# Fitting a minibinder to a ribonuclease HI family protein

A tyrosine, with its broad ring and hydrogen-bonding tip, sits in a loop of our target, a ribonuclease HI family protein from Candidatus Troglogloeales. A lysine and a histidine share that loop, and a 73-residue minibinder meets the site with two helices.

Target sequence: MAKLSIYTDGASRNNPGEASIGVVIKNERAETIETLSEYLGIATNNVAEYTALIRALEEARKHRPQEIDFYLDSQLVVRQMTGEYKVKHPGIIPLVQKAQQLRRQWPEGAVRFHYIPRRENSEADALANEAIDKNTKRV

Starting binder: QSSRMSRREFYEARQEYYELLRALRAMRAAAASSSSRSSEEAEAEAEEEEELRADLRLLSRMMLQYRLNLRAQ

The two are predicted to dock like this:
């Protein structure tokens, strides 16, 4: 597979609160080939956002793409991953390091990060909310 | 649902709390003394500061619950 487009969302109700991830992986024809919807327990928004990115990078390897375009509705995460903004939060630094370690399995320039407005990330958002809702009903 | 924190986990949470508090204070001091900060940099700093505060709130709740659980024993 030549290229993936991956949409990620991390959610935390009341931040901090019940948290989850949603991930949508699409091929070059914009067809969804994989989704993730996972409950995380209690966490912050940024922890959830990075967890979604990390899980997406792990799953992307299985498809053997040459290039990946990530789409996130968090400008902070995009700026931290591109190096535009240096991470200062000690609790987030290990997550950034893990994401960068996974990203470096691809050549420089092959993995790109893009900000999109939340309304353009509705599929990932729906999956994240579904994970929280299923866990709440299960309890 | 009860999620009881161990004593070791409590001390780890307390250590992290003070580490985050120091980080928050350092970020605020740096922002207050900066004269060349872009609006985009300021926006990112404010968002990160809010996330630090969210983590401090989480840690505070966990530590309080631990102390309340000890008193109930």
């Amino acid at each position: 597979m030549a290229k993936l487009s991956i949409y990620t969302d991390g959610a935390s109700r009341n931040n901090p609160g019940e948290a989850s991830i949603g991930v949508v992986i699409k091929n070059e024809r914009a067809e969804t080939i994989e989704t993730l919807s996972e409950y995380l327990g209690i966490a912050t928004n940024n922890v959830a956002e990075y967890t979604a990115l990390i899980r997406a990078l792990e799953e992307a390897r299985k498809h053997r793409p040459q290039e990946i375009d990530f789409y996130l509705d968090s400008q902070l995460v995009v700026r931290q991953m591109t190096g535009e903004y240096k991470v200062k939060h000690p609790g987030i630094i290990p997550l950034v390091q893990k994401a960068q370690q996974l990203r470096r399995q691809w050549p420089e320039g092959a993995v790109r990060f893009h900000y999109i407005p939340r309304r353009e990330n509705s599929e990932a958002d729906a999956l994240a909310n579904e994970a929280i809702d299923k866990n709440t009903k299960r309890v | 649902q009860s999620s009881r924190m161990s004593r070791r986990e409590f001390y780890e949470a307390r250590q992290e709390y003070y580490e985050l508090l120091r980080a928050l204070r350092a970020m605020r001091a740096a922002a207050a003394s900066s004269s060349s900060r872009s609006s985009e940099e300021a926006e990112a700093e404010a968002e990160e500061e809010e996330e630090l505060r969210a983590d401090l709130r989480l840690l505070s709740r966990m530590m309080l619950q631990y102390r309340l659980n000890l008193r109930a024993q």

All structures and binding effects here come from computation, with none measured in an experiment. Each mutant is built on and compared with the reference, the best design so far.

## 1. Positions 16 and 20

Q: What do leucine in place of Glu16 and threonine in place of Leu20 do in the binder's first helix?

A: Predicted binding is improved, and this mutant becomes the reference. Glu16 has no steady partner, whereas Leu16 rests against the target's Pro90, a suitably nonpolar ring. The shorter Thr20 only grazes target His89 and Pro90, which Leu20 covers. The new leucine contact may outweigh that loss, but the two substitutions are not separated here.

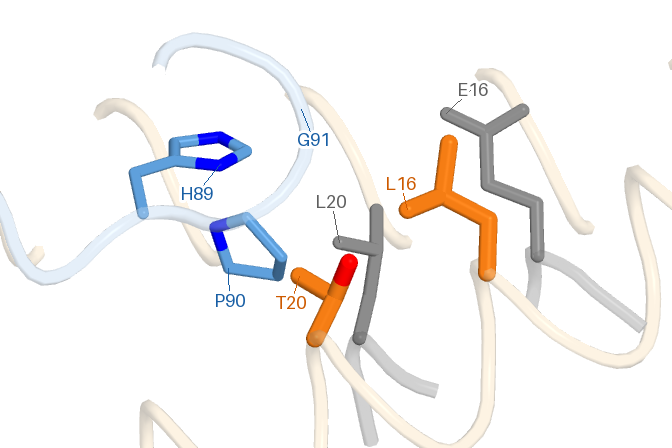
Leucine in place of Glu16 and threonine in place of Leu20, with old side chains gray, new ones orange, and target His89, Pro90 and Gly91 blue. Throughout, dashed lines are the polar contacts of just the one model drawn; the text follows the consensus of the predictions, so the two can differ.

## 2. Position 44

Q: How does leucine in place of Ala44 fare in the second helix?

A: It is predicted to boost binding greatly and is carried forward. Alanine touches the target's Leu76 and Tyr85, while leucine also reaches Gln75 and Arg79. The larger hydrophobic side chain probably fills space between the target's helix and loop that a methyl group leaves open.

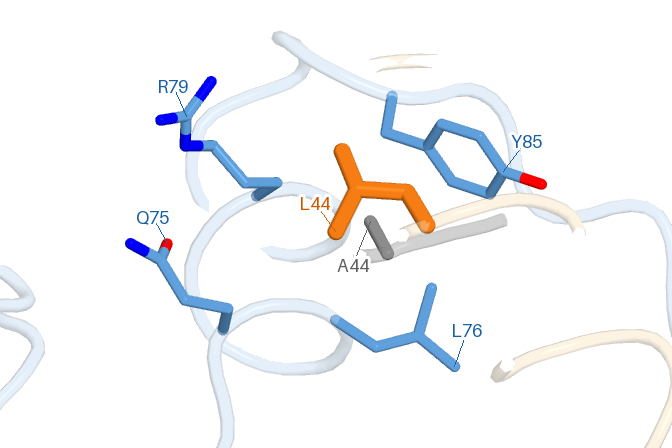
Leucine in place of Ala44, with target Gln75, Leu76, Arg79 and Tyr85.

## 3. Position 16

Q: What happens with valine in place of Leu16?

A: Predicted binding is reduced, so leucine stays. Leu16 lies against the target's Pro90 and Gly91, but valine holds neither, and binder Glu19 also loses touch with Pro90. Both side chains are hydrophobic, which suggests that reach matters here.

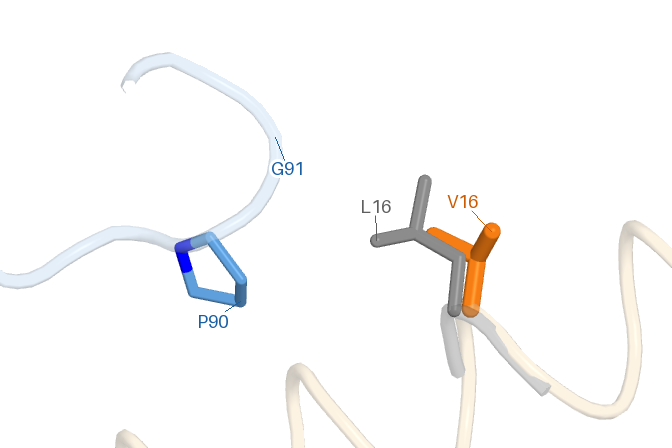
Valine in place of Leu16, with target Pro90 and Gly91.

## 4. Position 57

Q: What is the effect of phenylalanine in place of Arg57, farther along the second helix?

A: The substitution is predicted to be neutral and is not kept. Arg57 touches the target's Pro16 and hydrogen-bonds to the backbone of Asn15. Phenylalanine retains only the proline contact, so the bond may be worth little, or the ring may compensate for it.

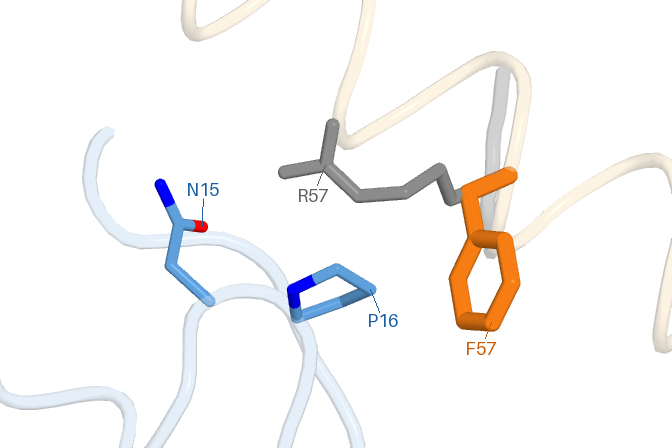
Phenylalanine in place of Arg57, with target Asn15 and Pro16.

## 5. Position 57

Q: And tyrosine in place of Arg57?

A: Predicted binding is unchanged, and arginine remains. Despite its hydroxyl, tyrosine also meets target Pro16 without restoring the bond to Asn15. Covering the proline, as all three side chains do, may be enough.

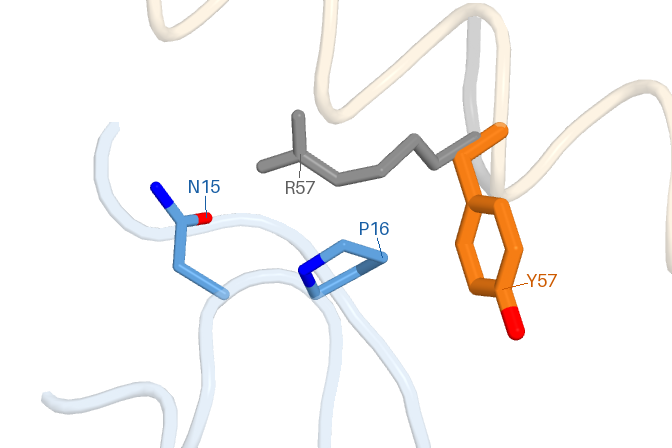
Tyrosine in place of Arg57, with target Asn15 and Pro16.

## 6. Positions 48 and 52

Q: What follows from isoleucine in place of Glu48 and methionine in place of Leu52, midway along the second helix?

A: The pair is predicted to be strongly deleterious and is dropped. Glu48 hydrogen-bonds to the target's Tyr85 and to the backbone of Lys88 and His89. Isoleucine still touches Leu76 and Tyr85 but cannot form those bonds. Met52 keeps leucine's contact with target His89 and adds Lys88. The lost bonds are a likely cause, though methionine may contribute.

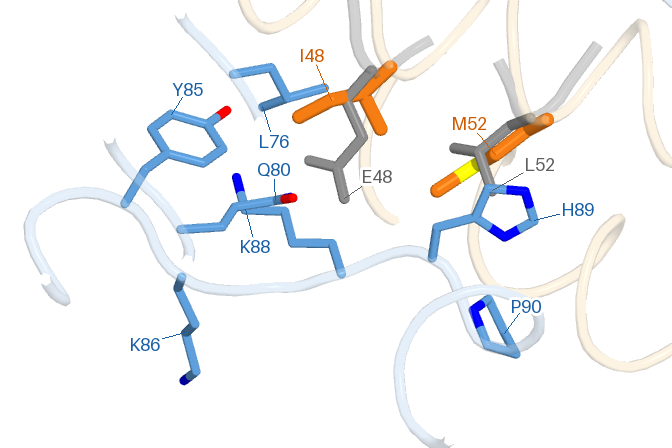
Isoleucine in place of Glu48 and methionine in place of Leu52, with target Leu76, Tyr85, Lys88 and His89.

## 7. Positions 52 and 58

Q: How does the second helix respond to phenylalanine in place of both Leu52 and Leu58?

A: Predicted binding is sharply reduced, and both leucines stay. Phe52 touches target Lys88 as well as His89, while Phe58 keeps Pro16 and trades Ala43 for Ile42 and Thr44. Meanwhile, binder Glu48 loses its hydrogen bond to the His89 backbone, and binder Glu51 loses one to Asn15. The bulky rings may disturb the polar fit around them.

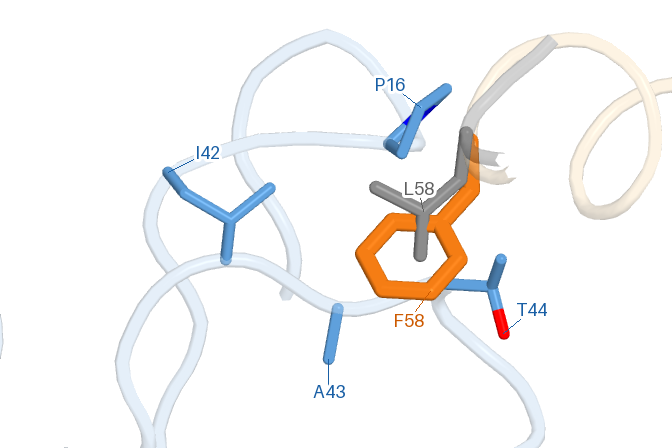
Phenylalanine in place of Leu58, with target Pro16, Ile42, Ala43 and Thr44.

## 8. Position 51

Q: What does alanine in place of Glu51 do in the second helix?

A: It is predicted to be neutral, leaving the reference as it is. Alanine gives up glutamate's hydrogen bonds to target Asn15 and the Asn46 backbone but still touches Asn46. New bonds, from its own backbone to target His89 and from binder Glu47 to target Ser74 and the Leu76 backbone, may offset the loss.

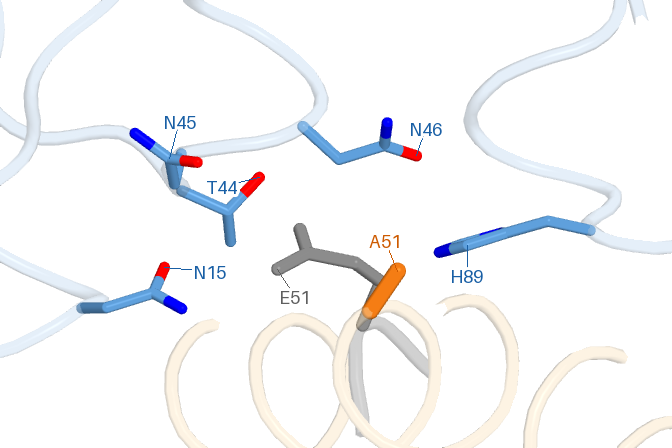
Alanine in place of Glu51, with target Asn15, Asn46 and His89.

## 9. Positions 44 and 48

Q: What about valine in place of Leu44 with methionine in place of Glu48?

A: This mutant is predicted to diminish binding and is set aside. Valine falls short of the target's Gln75. Methionine stays against target Leu76 and Lys88 but makes none of glutamate's hydrogen bonds to the loop. Either loss could account for the result.

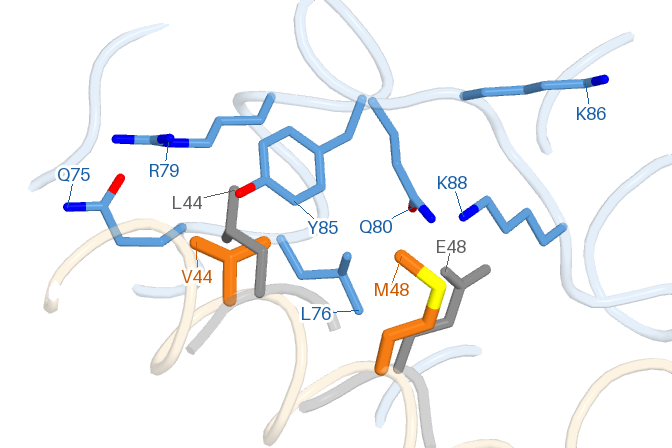
Valine in place of Leu44 and methionine in place of Glu48, with target Gln75, Leu76, Tyr85 and Lys88.

## 10. Positions 30 and 45

Q: What comes of glutamate in place of Ala30 in the first helix and aspartate in place of Glu45 in the second?

A: Together they are predicted to be beneficial, and both enter the reference. Glu45 simply leans on the target's Tyr85, whereas Asp45 adds a hydrogen bond to it and a salt bridge to Lys88. Binder Glu48 switches a hydrogen bond from Tyr85 to target Gln80. Position 30 has no lasting contact either way, so the shorter acid is the likelier contributor, although it is not tested alone.

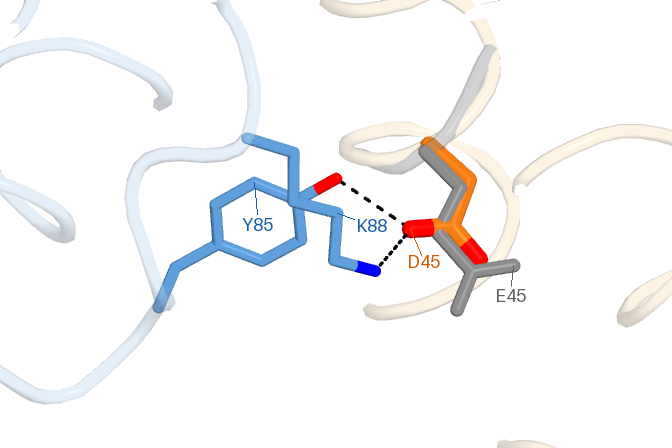
Aspartate in place of Glu45, with target Tyr85 and Lys88.

## 11. Position 51

Q: How does asparagine in place of Glu51 compare?

A: Predicted binding is essentially unchanged, so Glu51 is retained. Asparagine remains against target Asn46 but loses the hydrogen bonds to Asn15, Asn46 and His89. As with alanine, binder Glu47 gains a bond to target Ser74. Glutamate's own bonds appear dispensable.

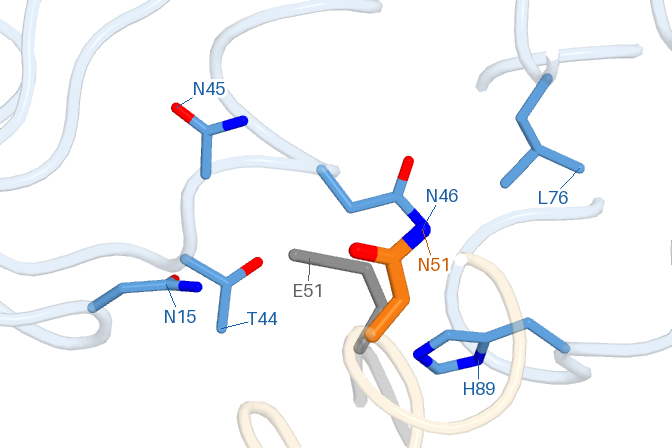
Asparagine in place of Glu51, with target Asn15, Asn46 and His89.

## 12. Position 41

Q: What does a charge reversal in the second helix, arginine in place of Glu41, bring?

A: The predicted effect is neutral, and the reference stands. Unlike glutamate, arginine reaches the target's Tyr85, but it also brings positive charge close to Lys88. That lysine's salt bridge moves from binder Asp45 to Glu30. Added contact and repulsion may roughly cancel.

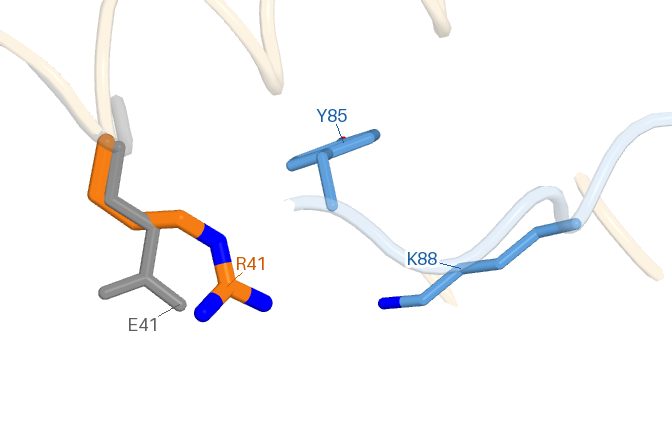
Arginine in place of Glu41, with target Tyr85 and Lys88.

## 13. Position 55

Q: What happens with methionine in place of Asp55, also in the second helix?

A: Predicted binding is improved, making this mutant the reference. Both side chains touch the target's Thr44 and His89, and binder Ala54 now meets Thr44 too. The contacts explain little, but a flexible, nonpolar chain may sit between these residues more comfortably than a charge that prefers water.

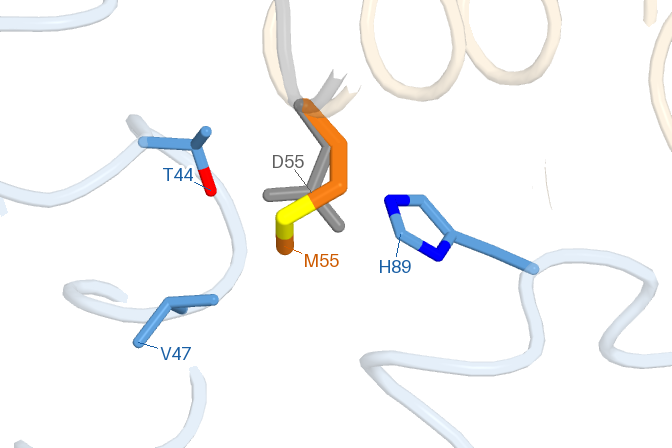
Methionine in place of Asp55, with target Thr44, Val47 and His89.

## 14. Positions 1 and 51

Q: What is the effect of serine in place of both Gln1, at the binder's tip, and Glu51?

A: The pair is predicted to be neutral and is not adopted. Neither residue at position 1 engages the target steadily. Ser51 hydrogen-bonds to target Asn46 and keeps the backbone link to His89, but loses Asn15. Position 51 again looks tolerant.

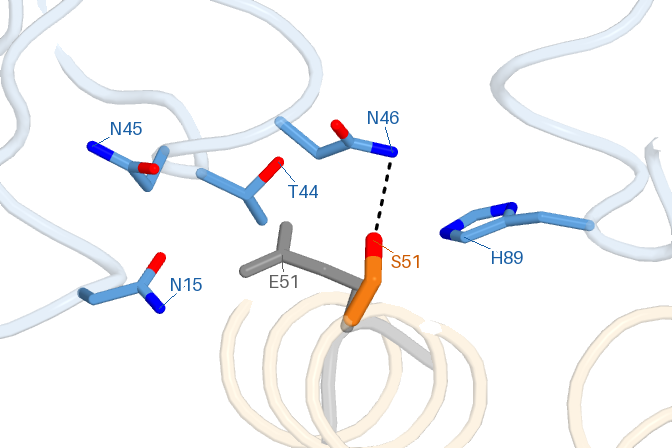
Serine in place of Glu51, with target Asn15, Asn46 and His89.

## 15. Positions 40 and 48

Q: How do isoleucine in place of Glu40 and phenylalanine in place of Glu48 fare in the second helix?

A: They are predicted to be deleterious, so both glutamates stay. Isoleucine forfeits the salt bridge to the target's Arg79. Phenylalanine lies against target Leu76, Tyr85, Lys88 and His89 but cannot hydrogen-bond to Gln80 or the loop backbone. Binder Asp45 also loses its salt bridge. Nonpolar contact seems a poor exchange for this polar network.

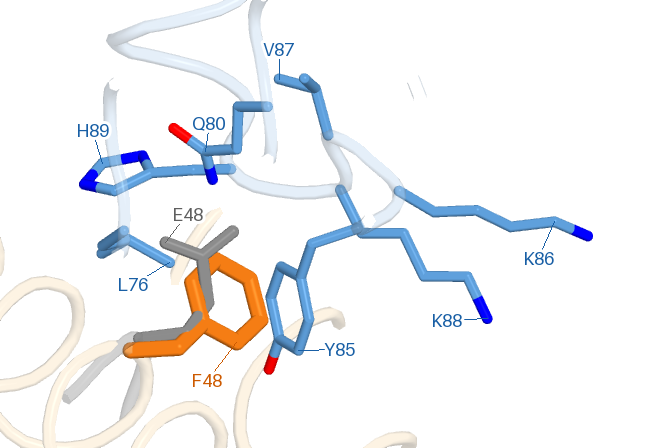
Phenylalanine in place of Glu48, with target Leu76, Gln80, Tyr85, Lys88 and His89.

## 16. Position 40

Q: What does asparagine in place of Glu40 do?

A: Predicted binding is unchanged, and Glu40 remains. Asparagine only brushes target Arg79, so the salt bridge seems to matter little. That points toward position 48 as the previous mutant's problem, without proving it.

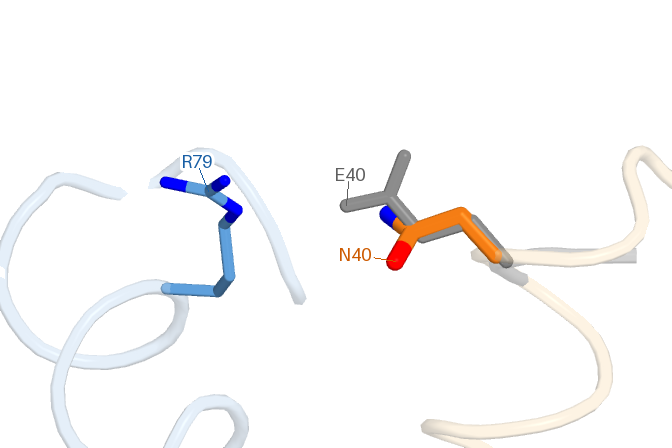
Asparagine in place of Glu40, with target Arg79.

## What this target wants

The best design is mutant 13, whose predicted binding is greatly improved over the start and whose interface is modelled with confidence. It carries Leu16, Thr20, Glu30, Leu44, Asp45 and Met55.

Final binder: QSSRMSRREFYEARQLYYETLRALRAMRAEAASSSSRSSEEAELDAEEEEELRAMLRLLSRMMLQYRLNLRAQ

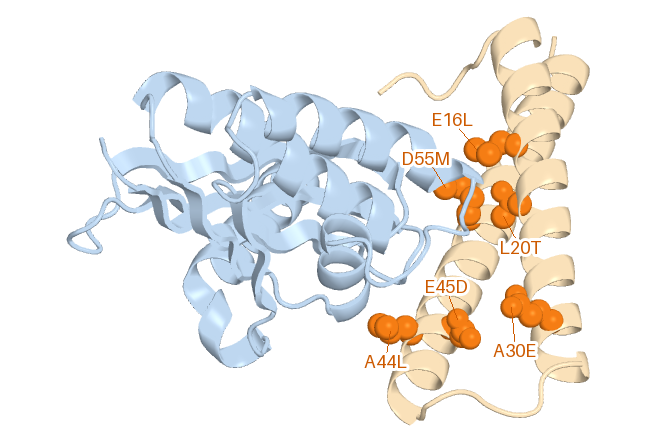
The final complex, with the target pale blue, the binder pale orange, and side chains that differ from the start as orange spheres.

The predictions favor hydrophobic side chains with enough reach at three binder positions: leucine at 44 against target Gln75, Leu76, Arg79 and Tyr85, leucine at 16 over Pro90 and Gly91, and methionine at 55 beside Thr44 and His89. They also appear to favor acids facing the tyrosine's loop, with binder Glu48 bonding to its backbone and Asp45 to Tyr85 and Lys88, although that evidence comes from paired substitutions.

Binder positions 40, 41, 51 and 57 tolerate the single substitutions tried. The predictions argue against shortening Leu16 to valine, putting phenylalanine at both 52 and 58, or making position 48 hydrophobic, since every mutant that does so has reduced predicted binding.